The target is a copper resistance CopC family protein from Robiginitomaculaceae.

Target sequence: MKRSVLKLTLGAFLMASLLAPTAMAHTKVQSATLEDGGVYQTMPDVFDLVFAQKVGLATFSLKDSEGKAVVVDFTPSKSREAKFSIPMPELKSGLYEMTWRAVSKDGHVVKGSLSFTVQ

Starting minibinder sequence: DEEEEILAAIREYYEENPEEFARRLPDADDPDYPGSAFGVFRVIFFNLWEKNGEELIRIYREGGPEALVEFVAAQ

Computed backbone of the complex, before any changes:
């Protein structure tokens, strides 16, 4: 059962890898308004970042393709929440990287990033 | 590692002075996180550290845990 299940699980894992995009369990992010590698003609007014559990969102930054900080209206959370809504600034065409850090209830730092392009 | 050393010193200060933290960081009653005043401190501290950790080190060295807690809470 144990080793035989692992073999069957490996086969199913390969099929799941072909059918499902990677959900990175290491980031603890459940969903986000933008997708990593996404290309957008228009930006949403608000970026929603949803974690799998309640966290304190400590940092959120946005950088352009030259690595320069883009001003974002972000204040670190003073309470644990699962969902954070961050107003999006106006963005010129180009490549951008978002990065964030959150503190989970057990005190660990959860980091994440995604890149996207504005056309 | 100065970040970790400072946080350890502030945790000890909090454990000795929990009501002082609660007065300055009023989210002490979060039912999901007992001791949430120290948790709120950490969130703000990490934000400030990313912006200018050297200033936090200076404040801590000059005024100790109480000065740093007061500075972080005022942000």
């Amino acid at each position: 059962m144990k080793r035989s299940v692992l073999k069957l699980t490996l086969g199913a894992f390969l099929m799941a890898s072909l059918l499902a995009p990677t959900a990175m369990a290491h980031t603890k992010v459940q969903s986000a308004t933008l997708e990593d590698g996404g290309v957008y003609q228009t930006m949403p007014d608000v970026f929603d970042l949803v974690f799998a559990q309640k966290v304190g969102l400590a940092t959120f930054s946005l950088k352009d393709s030259e690595g320069k900080a883009v001003v974002v209206d972000f204040t670190p959370s003073k309470s644990r929440e699962a969902k954070f809504s961050i107003p999006m600034p106006e963005l010129k065409s180009g490549l951008y990287e978002m990065t964030w850090r959150a503190v989970s209830k057990d005190g660990h730092v959860v980091k994440g990033s995604l890149s996207f392009t504005v056309q | 590692d100065e970040e970790e050393e400072i946080l350890a010193a502030i945790r000890e200060y909090y454990e000795e002075n929990p009501e002082e933290f609660a007065r300055r960081l009023p989210d002490a009653d979060d039912p999901d996180y007992p001791g949430s005043a120290f948790g709120v401190f950490r969130v703000i501290f990490f934000n400030l550290w990313e912006k200018n950790g050297e200033e936090l080190i200076r404040i801590y060295r000059e005024g100790g845990p109480e000065a740093l807690v007061e500075f972080v809470a005022a942000q």

Every structure and every gain or loss in binding here is a computational prediction, unconfirmed by experiment.

## Variant 1

Q: What does V43E, in binder helix 3, do to the starting design?

A: The predicted effect is negative. Val43 rests against the target's Gly56, Ala58 and Val103, whereas the glutamate variant has no reliable placement. Burying a charge on this nonpolar patch is probably costly.

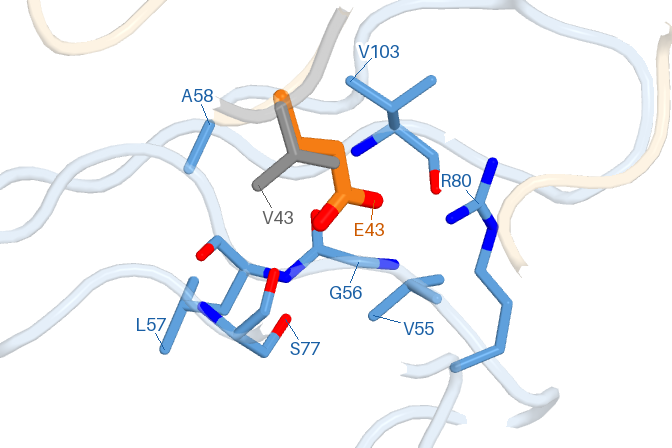
V43E overlaid on the earlier pose near target Gly56, Ala58 and Val103, with the old side chain gray, the new one orange and target residues blue. Throughout, dashed lines are the polar contacts of just the one model drawn; a bond that most other predictions lack is treated as absent in the text.

## Variant 2

Q: How does G39V/R42L/I44K, all in helix 3, fare?

A: It is a better predicted binder and becomes the incumbent. Gly39 only grazes target Arg80, while Val39 lies against Arg80, Val103 and Lys105. Leu42 gives up arginine's hydrogen bond to the target's Gly107 backbone but contacts Val103 and Gly107, and binder Arg11 now bonds to that backbone. Lys44 loses isoleucine's contact with target Lys78. Added nonpolar packing may explain the gain, though no replacement is isolated.

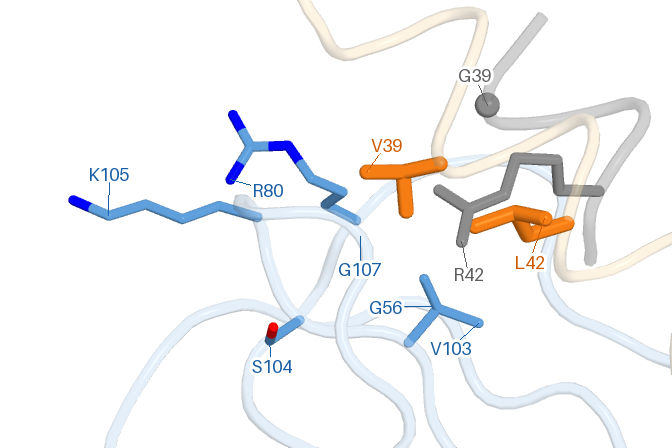
G39V and R42L beside target Arg80, Val103, Lys105 and Gly107.

## Variant 3

Q: R11K/D30E/F46Y makes conservative replacements in helix 1, a loop and helix 3. What follows?

A: The variant is less likely to bind, by the model, and its position is uncertain. Lysine may miss Arg11's bond to target Gly107, and tyrosine adds a hydroxyl where Phe46 meets target Arg101, Val103 and Val109. Asp30 only skims target Arg80. Any of these replacements could contribute.

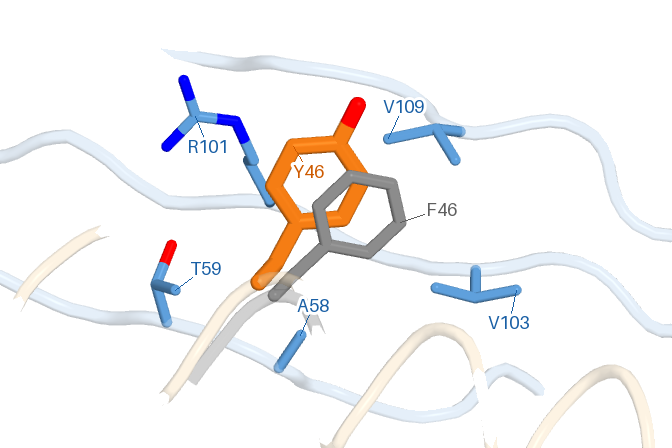
F46Y near target Arg101, Val103 and Val109.

## Variant 4

Q: What comes of E3Q/Y33W/N47V?

A: It is a far poorer predicted binder, with no dependable docking. Glutamine removes the charge behind the salt bridge from Glu3, in helix 1, to target Arg101. Tryptophan lacks the hydroxyl of loop residue Tyr33, which bonds to the target's Lys105 backbone, and valine lacks the amide of Asn47, which bonds to the target's Ala58 backbone. These losses may add up.

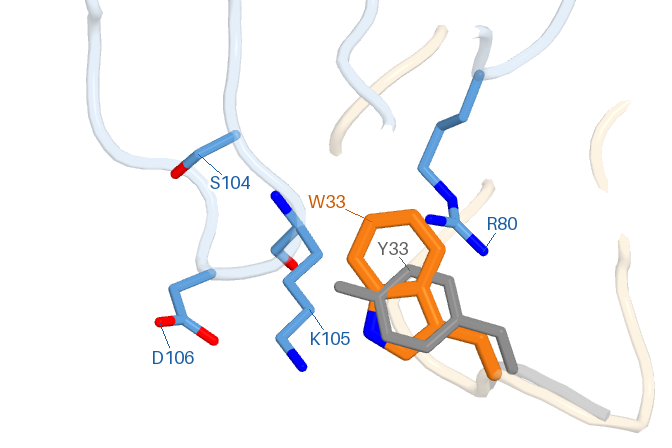
Y33W overlaid on the earlier pose near target Arg80 and Lys105.

## Variant 5

Q: Does E4D, in helix 1, matter?

A: Yes, the predicted effect is negative. Glu4 has no lasting target contact, yet the aspartate variant cannot be placed reliably. The contacts do not explain this.

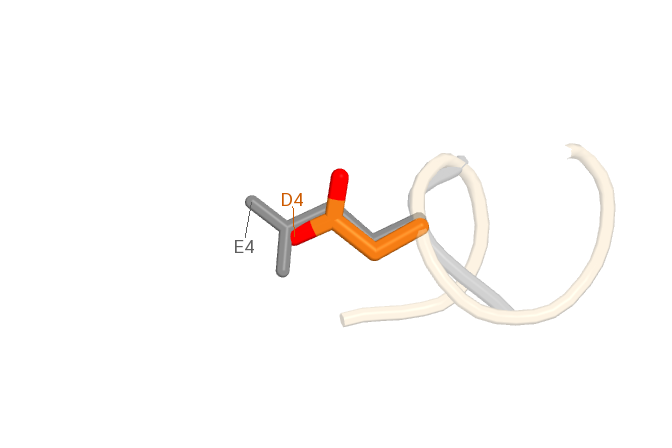
E4D overlaid on the earlier pose, with no target residue close enough to draw.

## Variant 6

Q: How does E3Q/S36A/E50K compare with the incumbent?

A: It is a poorer predicted binder, with no settled pose. Glu3 again loses the charge that pairs with target Arg101. In helix 3, Ser36 only brushes target Arg80, while the charge at position 50, against target Thr59, is reversed. The charge changes are plausible but unseparated causes.

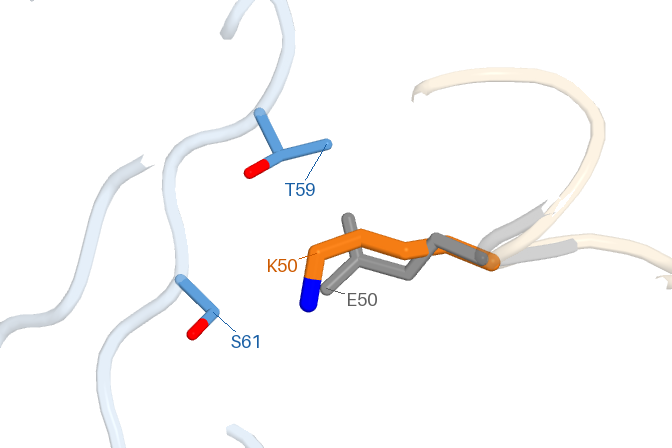
E50K overlaid on the earlier pose near target Thr59 and Ser61.

## Variant 7

Q: What is the effect of Y33F/V39A/V43N?

A: The variant is far less likely to bind, by the model, and finds no clear placement. Phenylalanine drops the hydroxyl suited to the target's Lys105 backbone, alanine offers less surface to target Val103, and asparagine brings polarity to Val43's seat around target Leu57, Ala58 and Pro76. Both bonding and packing probably suffer.

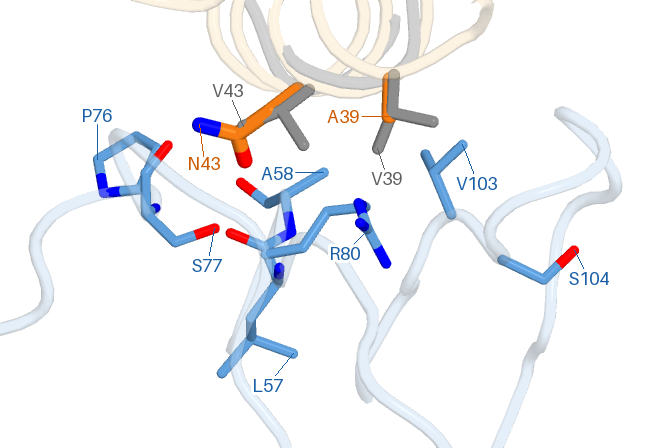
V43N and V39A overlaid on the earlier pose near target Ala58, Pro76, Arg80 and Val103.

## Variant 8

Q: Where does Y33D/V43M/F46Q leave the design?

A: The predicted effect is negative, and the new contacts are uncertain. Aspartate probably cannot match Tyr33's reach to target Lys105, methionine may crowd Val43's place at target Ala58, and glutamine sets a polar group where Phe46 covers target Val103 and Val109.

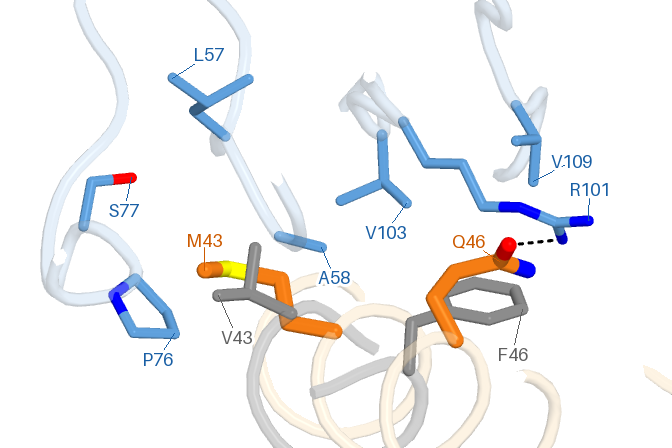
V43M and F46Q near target Ala58, Val103 and Val109.

## Variant 9

Q: What happens with L25F, in a binder loop?

A: The result is a poorer predicted binder. Neither side chain steadily touches the target. Elsewhere, binder Asp27 gains a salt bridge to target Arg80, but Val43 loses target Pro76 and Asn47 loses its bond to the target's Ala58 backbone. The larger ring may indirectly shift helix 3.

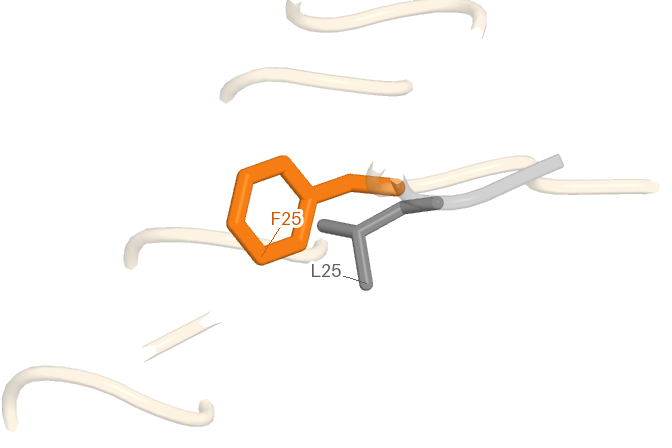
L25F with the old binder overlaid on the new pose and no target residue close enough to draw.

## Variant 10

Q: Which way does R11E/N47M/E50L move the prediction?

A: The variant is less likely to bind, by the model, and its docking is unresolved. Glutamate and methionine cannot donate side-chain hydrogen bonds, so Arg11's and Asn47's links to the target backbone at Gly107 and Ala58 are probably lost. The part played by Leu50, replacing a contact with target Thr59, is unknown.

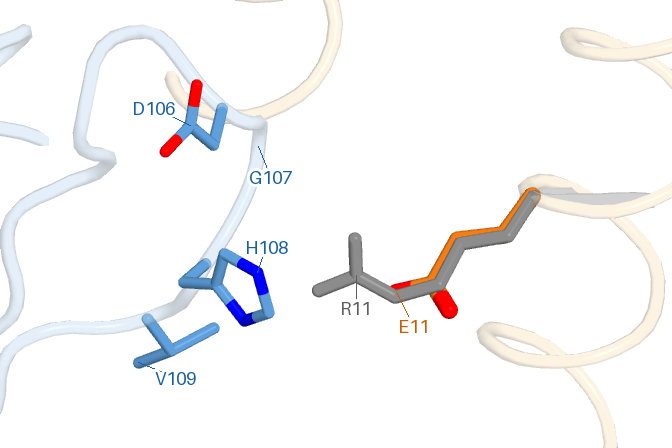
R11E overlaid on the earlier pose near target Asp106, Gly107 and His108.

## Variant 11

Q: What does F46L, in helix 3, do?

A: It gives a far better predicted binder, the new incumbent. Phe46 contacts target Arg101, Val103 and Val109, while Leu46 settles against Ala58 and Val109. Binder Arg11 gains a bond to the target's Asp106 backbone, although Tyr33 loses its hold on target Lys105. A smaller, still nonpolar side chain may let the helix sit more snugly.

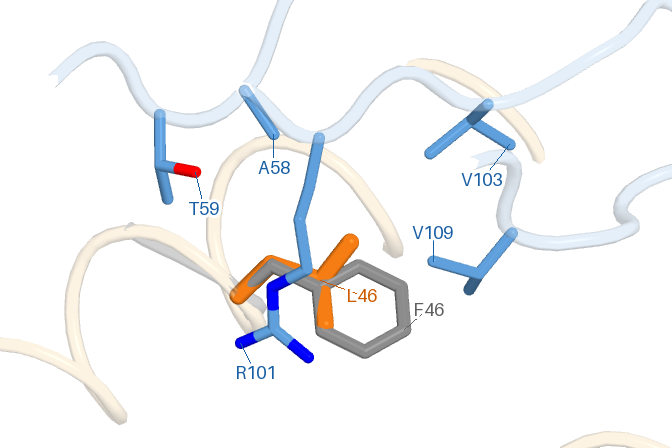
F46L among target Ala58, Arg101, Val103 and Val109.

## Variant 12

Q: How does L7P/V39L/L46I fare?

A: The predicted effect is strongly negative, and no trustworthy pose emerges. Leu7 hardly touches target Val109, but proline could disrupt helix 1. Leu39 may be too long for valine's place at target Val103, and isoleucine branches differently from Leu46, which meets target Ala58. Their separate effects are unknown.

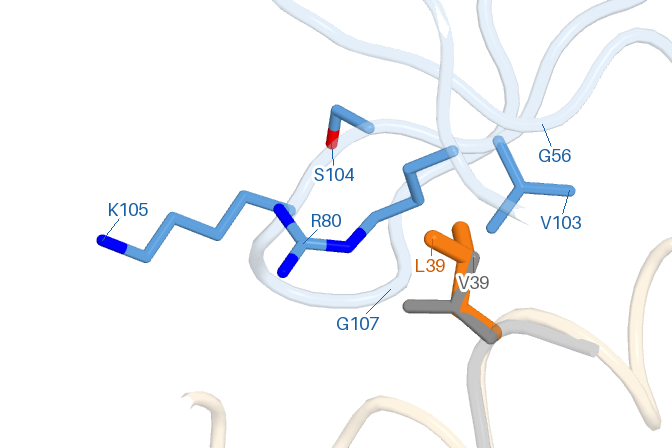
V39L overlaid on the earlier pose near target Arg80, Val103 and Lys105.

## Variant 13

Q: What follows from Y33G/V39H/V43P?

A: It is a far poorer predicted binder that cannot be positioned reliably. Glycine removes the ring resting on target Arg80, histidine adds polar bulk beside target Val103, and proline probably distorts helix 3 where it meets target Gly56 and Ala58.

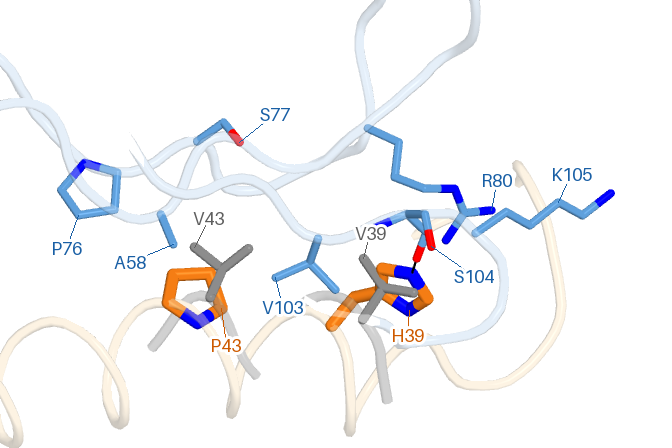
V39H and V43P near target Ala58, Arg80 and Val103.

## Variant 14

Q: What does E3Y, in helix 1, do on its own?

A: The variant is far less likely to bind, by the model. Glu3's salt bridge to target Arg101 gives way to a glancing contact with Val109, and binder Arg11 loses its bond to target Asp106. This suggests that the charge pair anchors helix 1, consistent with both variants containing E3Q.

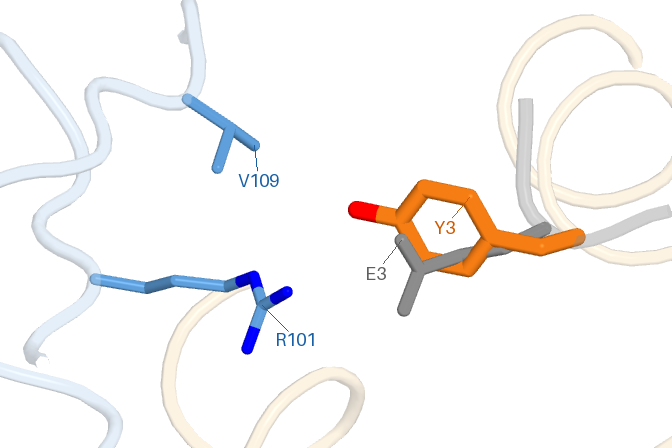
E3Y beside target Arg101 and Val109.

## Variant 15

Q: Does I59V, in helix 4, matter?

A: The predicted effect is about neutral, and the incumbent stays. Neither residue has a lasting target contact, and the slightly smaller side chain appears tolerated.

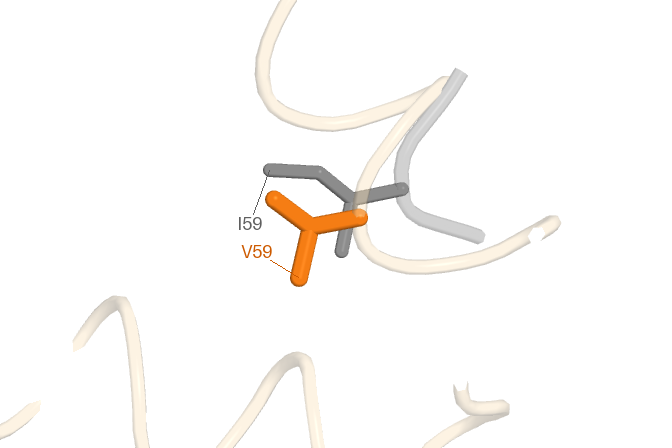
I59V, with no target residue close enough to draw.

## Variant 16

Q: How does S36A/A37G/I59V, in helices 3 and 4, compare?

A: It is a better predicted binder and becomes the incumbent. None of the new residues steadily touches the target, and Ser36's faint contact with target Arg80 disappears. Binder Asp30 now forms a salt bridge with that arginine, while Tyr33 leaves it and regains its packing and backbone bond at target Lys105. Val43 loses target Pro76. Since I59V alone is neutral, the smaller residues at 36 and 37 may be letting the neighboring loop resettle.

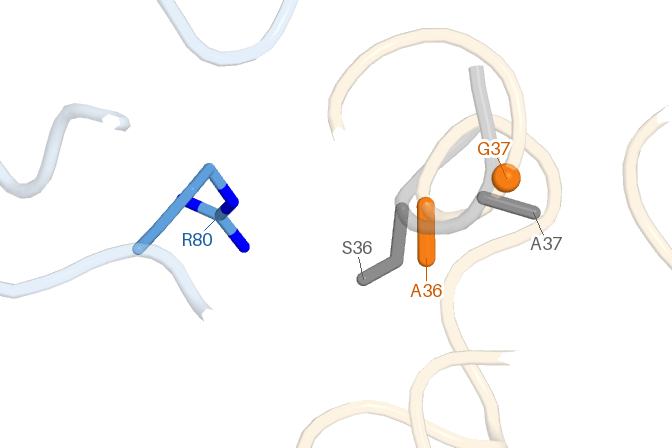
S36A and A37G near target Arg80.

## What the target wants

The best design overall is variant 16, which carries S36A/A37G/G39V/R42L/I44K/F46L/I59V and is a far better predicted binder than the start.

Final sequence: DEEEEILAAIREYYEENPEEFARRLPDADDPDYPGAGFVVFLVKFLNLWEKNGEELIRVYREGGPEALVEFVAAQ

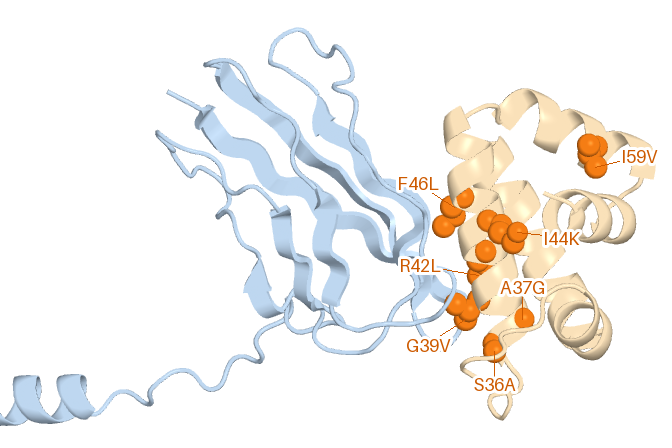
The final complex, with the target pale blue, the binder pale orange and side chains that differ from the start as orange spheres.

The predictions favor compact nonpolar side chains on binder helix 3. Val39, Leu42, Val43 and Leu46 cover the target strands around Ala58, Val103 and Val109. The clearest evidence is for leucine over phenylalanine at 46 and valine over glutamate at 43.

Around this core, they favor an acid at binder position 3 for target Arg101. The final model also pairs Asp30 with target Arg80, and has Arg11, Tyr33 and Asn47 bonding to the target backbone at Asp106 and Gly107, at Lys105, and at Ala58, respectively, though none of these binder positions is tested alone.

The predictions argue against a charge at position 43, losing the acid at 3 and, less certainly, polar groups in the core or prolines in the contacting helices. Binder positions without target contacts also need care, as E4D and L25F both lower predicted binding.